The target was bacterial gluconokinase.

Target sequence: MGVAGCGKTTVGQKLAEELGWRFDDADQFHPEANIAKMTAGVPLDDTDRQPWLRAIRTHIETMLRRDTSIVVTCSALKQRYRDEILGSPSAKLVYLRGTPELLQKRIEARKEHFMKPTMLASQLAALEEPKDAITLDIAAGPAELVAKIRRAIER

Starting binder sequence: GELSAEERFYRALFRTIAEYVRKGEDFSDEEYRARFEKEAKAEGVSELAARAMAPFIRDAVNEVRKQAKERGIDVNDPKALKKLEMEVLNQ

Modelled complex:
């Protein structure tokens, strides 16, 4: 988990590749109504998010029932969202943490159209930092972050 | 109140910008940052969020003022100004 610019996809894909695990982006589980709102630039509220969170939870439960290991990337900014998604002790939470300055710099470097500063700041305003996560500083490169995640999940 | 953390962030932001747009003069970057951080703290906005936006407050004020002039928007009309702020700051 983490805000825009934290490197969730890069780190998550690399981790999944190294472990031979499935990789899923939680955004793929949005119902059509949410996709329509996001396409129109309309913000989602918590009522909109509930079926999305349930779909992610159901997917994780299905994978666990099939004894299939997965990496799922999700912003998961509020503790309530994480509580809905992480219903099993087998699910581990990784939080990619960075300073606002580093996050803004990475967003600007990766996009053809830069994200306005208000978008990052609004995500940080919504962020409830997890206390019990595998927390990593994104100043490190993707390979080092993946190595740290692998060591943490083996403990 | 009953506002989300994101709604409180935007309320602090819009109030700060509106205050300085109405004043009509430019101020130091330090004053813009300090005023926004004070307003953000009063709204219960996290320090991380305030720190992320603070460097851009002066630019936001200047852009809103510029577009208000170009479009003939009365900055003393709260509804008209809020609508312009939403458009400039990309709702």
């Amino acid at each position: 988990m983490g805000v825009a610019g934290c490197g969730k996809t890069t780190v998550g894909q690399k981790l999944a590749e190294e472990l031979g695990w499935r990789f899923d982006d939680a955004d793929q589980f949005h119902p059509e109504a949410n996709i329509a709102k996001m396409t129109a630039g309309v913000p989602l509220d918590d009522t909109d998010r509930q079926p999305w969170l349930r779909a992610i939870r159901t997917h994780i439960e299905t994978m666990l029932r099939r004894d299939t290991s997965i990496v799922v990337t999700c912003s998961a900014l509020k503790q309530r969202y994480r509580d809905e998604i992480l219903g099993s002790p087998s699910a581990k939470l990784v939080y990619l943490r960075g300073t606002p300055e580093l996050l803004q710099k990475r967003i600007e470097a990766r996009k053809e159209h830069f994200m306005k500063p208000t978008m990052l700041a609004s995500q940080l305003a919504a962020l409830e930092e997890p206390k019990d996560a595998i927390t990593l500083d994104i100043a490190a490169g993707p390979a080092e972050l993946v190595a740290k995640i692998r060591r943490a999940i083996e403990r | 109140g009953e506002l989300s953390a994101e709604e409180r962030f935007y309320r602090a932001l819009f109030r700060t910008i509106a205050e300085y747009v109405r004043k009509g003069e430019d101020f130091s970057d330090e004053e813009y940052r300090a005023r926004f951080e004070k307003e953000a703290k009063a709204e219960g906005v996290s320090e991380l969020a305030a720190r992320a936006m603070a460097p851009f407050i002066r630019d936001a004020v200047n852009e809103v003022r510029k577009q208000a002039k170009e479009r003939g928007i009365d900055v003393n009309d709260p509804k008209a100004l809020k609508k312009l702020e939403m458009e400039v700051l990309n709702q």

All structures and binding effects described here were predicted by computation, and none was measured.

## Variant 1: A5M+A49Y+V88Y

In the starting binder, Ala5 grazed target Ala125 and Ala126, Ala49 rested against target Leu124 and Ala125, and Val88 made a backbone hydrogen bond to target Lys116. With all three enlarged, the binder was predicted to bind far more weakly. No reliable complex emerged, so crowding at position 49 was only a possible explanation.

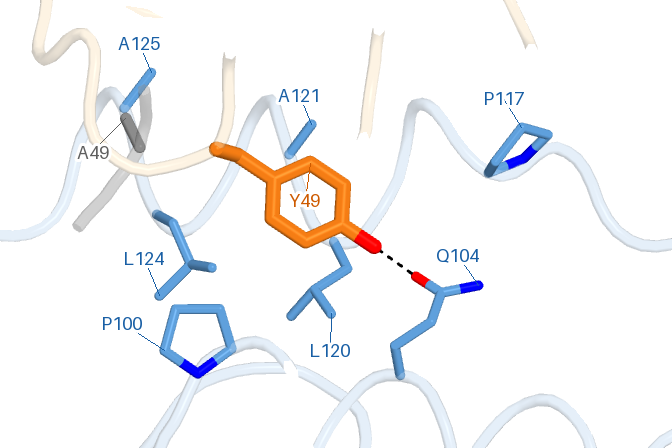
A49Y, with the old side chain in gray, the new in orange, and target residues including Leu124 and Ala125 in blue. Dashes in these pictures mark polar contacts in a single prediction; a bond that most other predictions lack is treated as absent in the text.

## Variant 2: A52F

Ala52, on the binder's third helix, touched target Pro100 and Ala121. Predicted affinity improved with A52F, which became the running best. The ring reached target Leu103, Gln104, Ile107, Pro117, Leu120, Ala121 and Leu124, and the residue formed a backbone hydrogen bond to Gln104. Phenylalanine probably filled a largely hydrophobic hollow that alanine had left open.

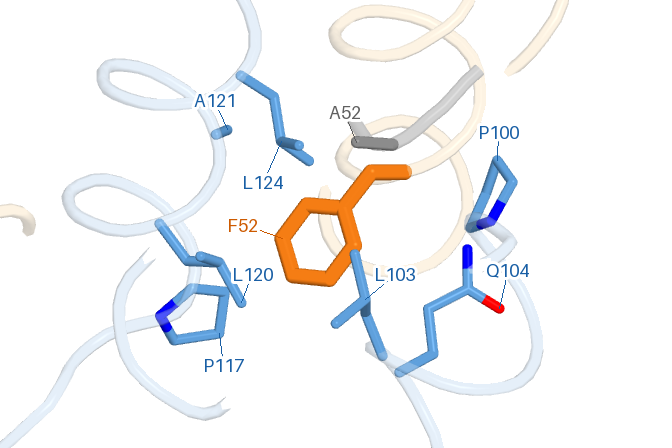
A52F among target Leu103, Gln104, Leu120 and Leu124.

## Variant 3: A5F+F52W

These changes enlarged binder Ala5, near target Ala125 and Ala126, and binder Phe52, in the hollow. The computed affinity trailed that of the running best by a wide margin, and the binder could not be placed with confidence. Tryptophan may have been too bulky, although the new ring at position 5 could equally have been responsible.

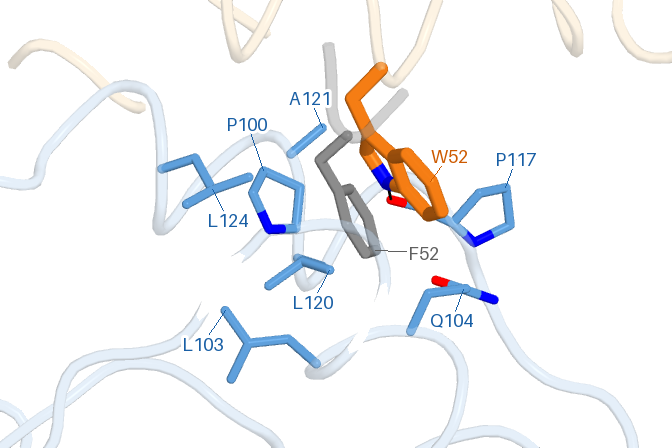
F52W with target Leu103, Gln104, Pro117 and Leu120.

## Variant 4: Y20F+L48M

Binder Tyr20, on the first helix, had no lasting target contact, while Leu48, on the third, lay against target Pro100 and Leu124. Changed at both sites, the binder was expected to bind more strongly, and the pair was carried forward. Met48 kept the same partners and Phe20 stayed out of contact. Flexible methionine may have fitted better, but the contacts did not explain the gain.

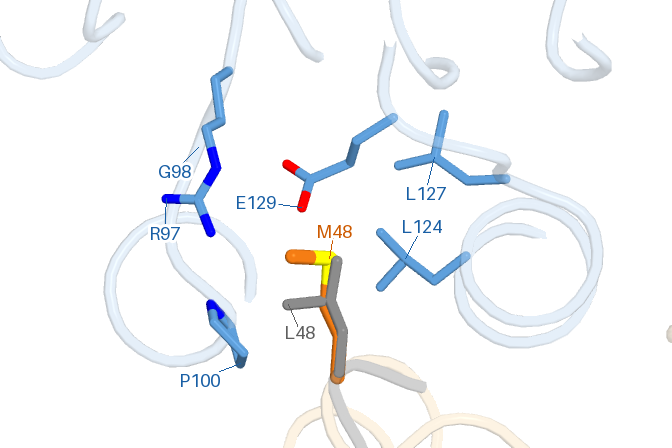
L48M beside target Pro100 and Leu124.

## Variant 5: V45I+F52I+M53Q

In the binder, loop residue Val45 brushed target Ala125, Phe52 filled the hollow, and Met53 covered target Pro117, Thr118 and Ala121. The modelled effect of replacing them was strongly negative. Ile45 settled against target Ala125 and Gln53 hydrogen-bonded to target Thr118, but Ile52 reached only target Gln104, Leu120 and Ala121. The new contacts apparently could not repay the lost hydrophobic packing.

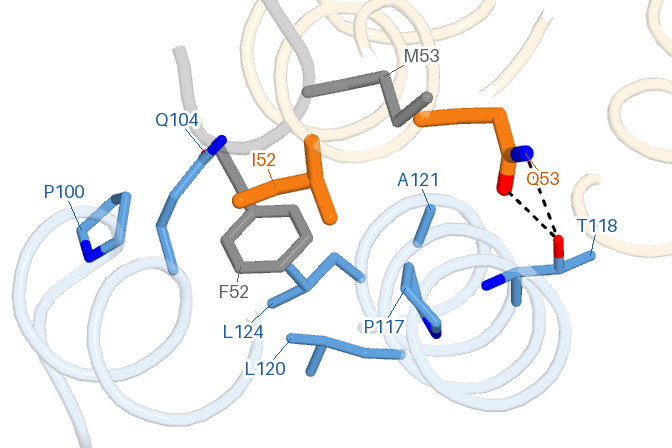
F52I+M53Q with target Gln104, Thr118, Leu120 and Ala121.

## Variant 6: F52A

This change alone removed the binder's ring from the hollow around target Leu103, Ile107 and Leu120. The variant was predicted to bind more weakly than the running best. Ala52 touched only target Ala121, supporting the inference that the ring provided useful nonpolar burial.

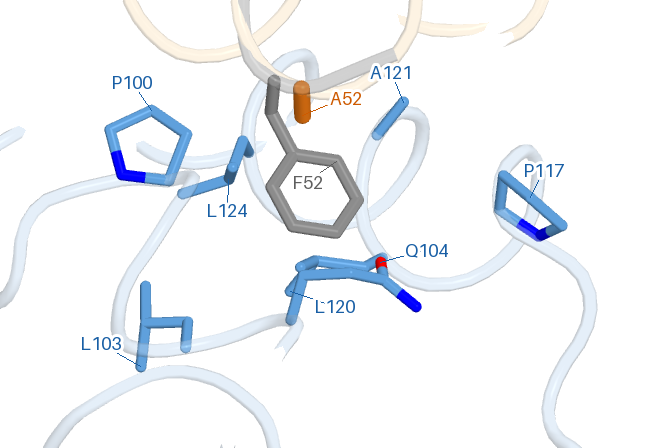
F52A with target Leu103, Leu120, Ala121 and Leu124.

## Variant 7: F9V+E63L

Binder Phe9, on the first helix, spanned target Ala121, Ser122 and Ala125, and Glu63, on the third, leaned on target Phe114. Predicted affinity was compromised by F9V+E63L. Val9 retained only target Ala121, and Leu63 had no stable partner. Either loss could have mattered, and greater hydrophobicity at position 63 did not secure contact with the target's ring.

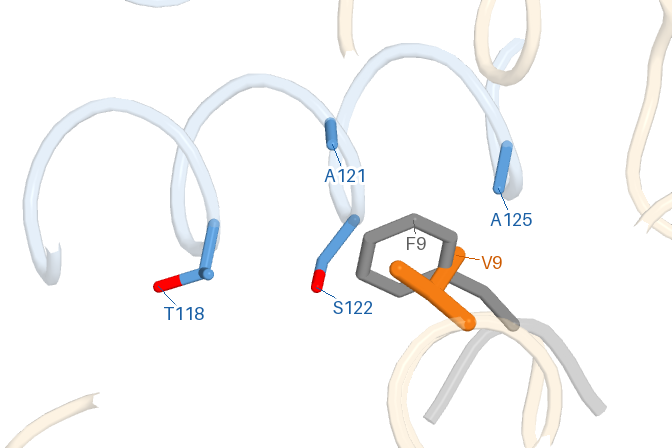
F9V opposite target Ala121, Ser122 and Ala125.

## Variant 8: F56A+E63D+V88A

Binder Phe56, on the third helix, contacted target Gln104, Glu108 and Pro117, while binder Glu63 and Val88 both met target Phe114. With all three shortened, the computed affinity fell far below that of the running best. Ala56 kept only target Pro117. Binder Asp63 and Ala88 left target Phe114 for Lys116, making a glancing contact and a backbone hydrogen bond, respectively. Reduced packing across these sites was the likely cause.

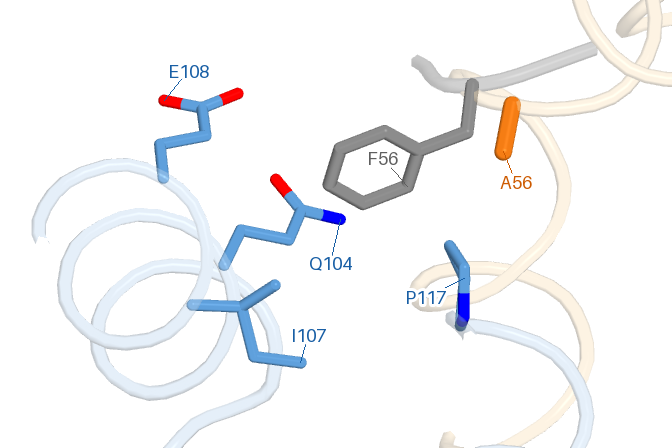
F56A with target Gln104, Glu108 and Pro117.

## Variant 9: A5P+F52A+P78D

Binder Ala5 skimmed target Ala125 and Ala126, Phe52 occupied the hollow, and Pro78, on the fourth helix, had no regular target contact. Changed in this way, the binder was expected to bind more strongly, and it became the running best.

Ala52 touched target Ala121 and kept the backbone hydrogen bond to target Gln104, while Pro5 and Asp78 gained no partners. Binder Phe56 newly reached target Ala109 and Lys111, although binder Arg33 also approached that like-charged lysine. Because F52A alone had been unfavorable, one or both accompanying changes presumably compensated, perhaps through proline's influence on helix shape. Their own contacts offered no explanation.

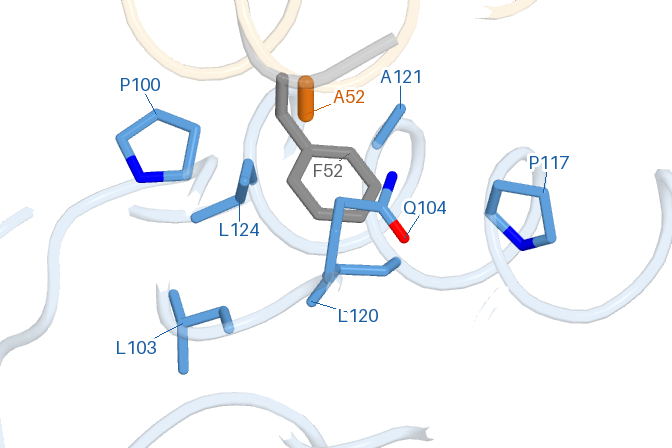
F52A with target Gln104, Leu120 and Ala121.

## Variant 10: D59I

Asp59, on the binder's third helix, lay against target Lys111 and Phe114. The predicted effect of D59I on binding was sharply negative. Ile59 held neither partner, and binder Phe56 lost target Ala109 and Lys111. A small acidic side chain near the lysine may have helped hold this target loop against the binder.

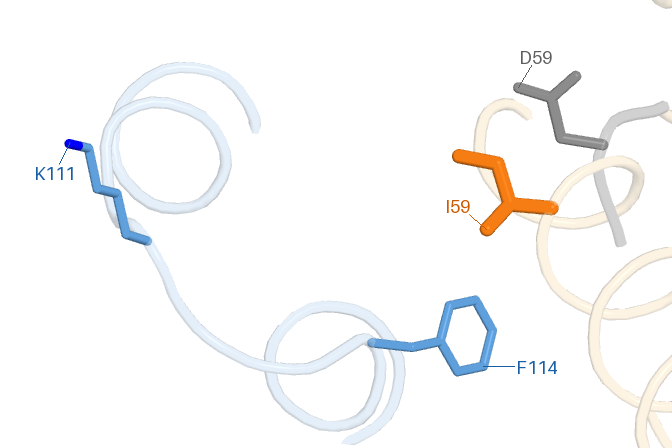
D59I beside target Lys111 and Phe114.

## Variant 11: E6D+M48L+A49R

Binder Glu6 formed a salt bridge with target Lys78 and touched Ala126. Binder Met48 met target Pro100, and binder Ala49 faced target Leu124 and Ala125. The variant was predicted to bind far more weakly than the running best and yielded no dependable complex. Arginine may have overfilled position 49, or the shorter aspartate may have missed the lysine, but the changes could not be separated.

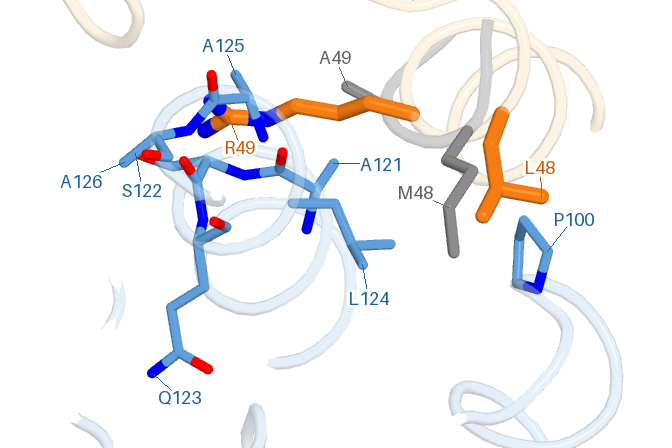
M48L+A49R, overlaid on the earlier design's pose, with target Pro100, Leu124 and Ala125.

## Variant 12: A52M+E63Q

Binder Ala52 engaged target Gln104 and Ala121, and binder Glu63 adjoined target Phe114. Predicted affinity was severely compromised by A52M+E63Q. Met52 added contacts with target Pro117, Leu120 and Leu124, but binder Gln63 lost its partner and Phe56 parted from target Ala109 and Lys111. Refilling the hollow seemingly could not offset a looser hold on the loop.

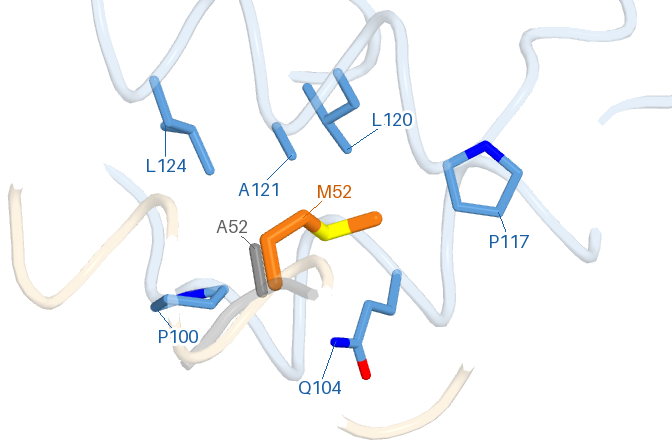
A52M among target Gln104, Pro117, Leu120 and Leu124.

## Variant 13: E63R

This change reversed the charge of binder Glu63, next to target Phe114. The modelled affinity trailed that of the running best. Arg63 made no persistent contact, and binder Phe56 lost target Ala109. Since leucine, aspartate and glutamine had also failed to hold target Phe114, glutamate's length and charge may both have mattered.

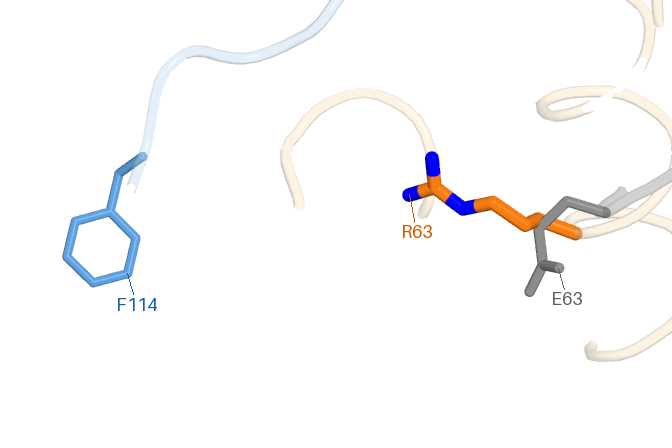
E63R beside target Phe114.

## Variant 14: Y10Q+P55Y+F56Y

Binder Tyr10 rested on target Thr118 and Ser122, Pro55 just reached target Lys111, and Phe56 contacted target Gln104, Ala109, Arg110, Lys111 and Pro117. With these three replaced, the binder was expected to bind much less strongly. Gln10 disengaged, and Tyr55 only grazed target Glu101. Tyr56 hydrogen-bonded to target Glu108 but left the stretch from Ala109 to Lys111, suggesting that the added polar bond was a poor exchange for aromatic packing.

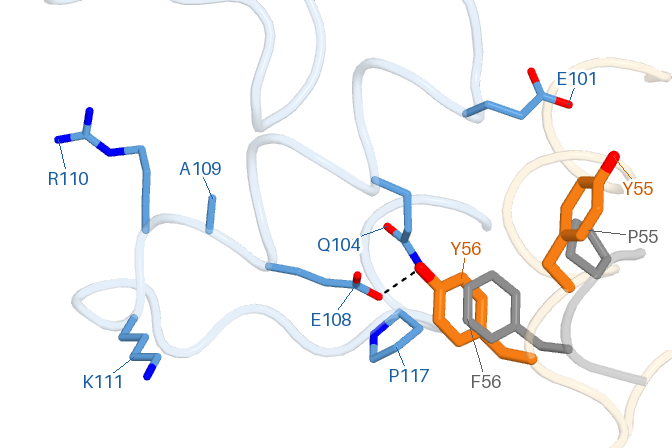
P55Y+F56Y with target Glu101, Gln104, Glu108 and Lys111.

## Variant 15: A49L

Binder Ala49, on the third helix, sat against target Leu124 and Ala125. The computed effect of A49L was strongly negative, and no trustworthy complex was obtained. This single change echoed the variants carrying tyrosine or arginine here, implying that the helices approached too closely to admit a large side chain.

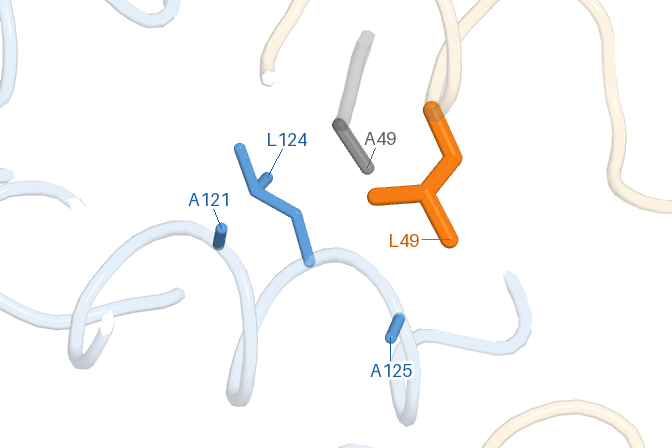
A49L facing target Ala121, Leu124 and Ala125.

## Variant 16: A52S

Binder Ala52 touched target Ala121 and made a backbone hydrogen bond to target Gln104. The serine variant was predicted to bind about as strongly as the running best, which was retained. Ser52 preserved both interactions and added a hydrogen bond to the same glutamine, a gain perhaps cancelled by the cost of stripping water from its hydroxyl.

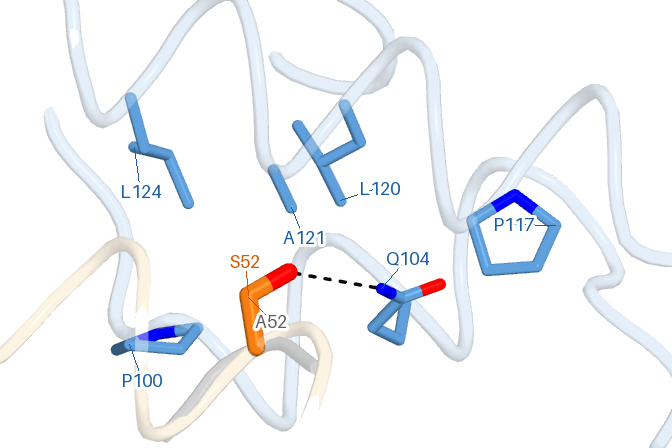
A52S with target Gln104 and Ala121.

## Variant 17: E6L

Glu6, on the binder's first helix, paired with target Lys78 and touched target Ala126. Predicted affinity was greatly compromised by E6L. Leu6 contacted target Ser122 instead, and binder Tyr10 lost target Thr118 and Ser122. The salt bridge had probably helped position this helix.

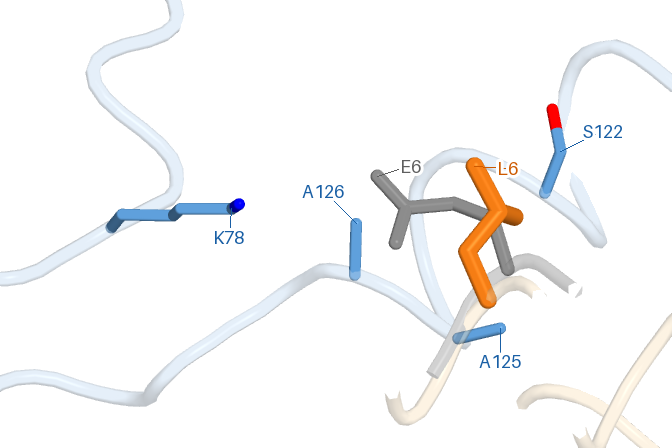
E6L with target Lys78, Ser122 and Ala126.

## The resulting design

The best design overall was variant 9, which carried A5P+Y20F+L48M+P78D, with position 52 returned to alanine. It was predicted to bind far better than the starting binder, and its interface was modelled with confidence.

Final binder sequence: GELSPEERFYRALFRTIAEFVRKGEDFSDEEYRARFEKEAKAEGVSEMAARAMAPFIRDAVNEVRKQAKERGIDVNDDKALKKLEMEVLNQ

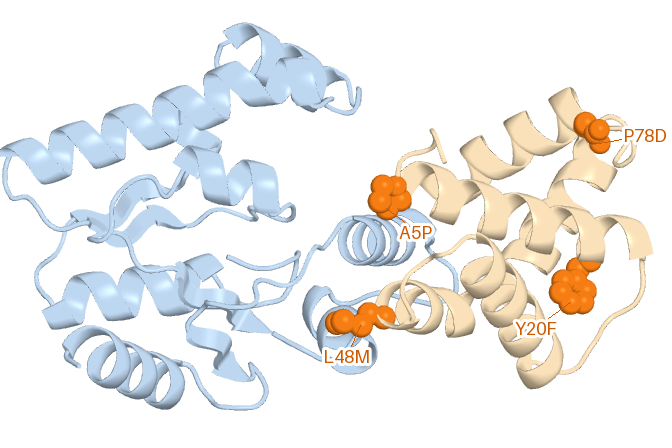
The final complex, with the target in pale blue, the binder in pale orange, and side chains differing from the start as orange spheres.

The predictions favored a binder whose third helix carried most of the interface. That helix placed methionine at 48 against target Pro100, arginine at 51 in a salt bridge with target Glu101, and methionine at 53 over target Thr118 and Ala121. Position 49 fared best as alanine. Position 52 depended on context: phenylalanine beat alanine in direct comparisons, yet the best design carried alanine and tolerated serine.

Toward the target's Ala109 to Phe114 stretch, the predictions favored binder Phe56 and the acidic Asp59 and Glu63. Binder Ala60 and Val88 also met target Phe114, and binder Leu89 and Gln91 added backbone hydrogen bonds nearby. On the first helix, the preferred residues were glutamate at 6, facing target Lys78, and aromatics at 9 and 10 along the target helix from Thr118 to Ala125.

Single changes argued against bulk at 49, hydrophobic replacements for the acids at 6 and 59, and charge reversal at 63. Combined changes suggested, less directly, that removing the rings at 9, 10 and 56 was also best avoided.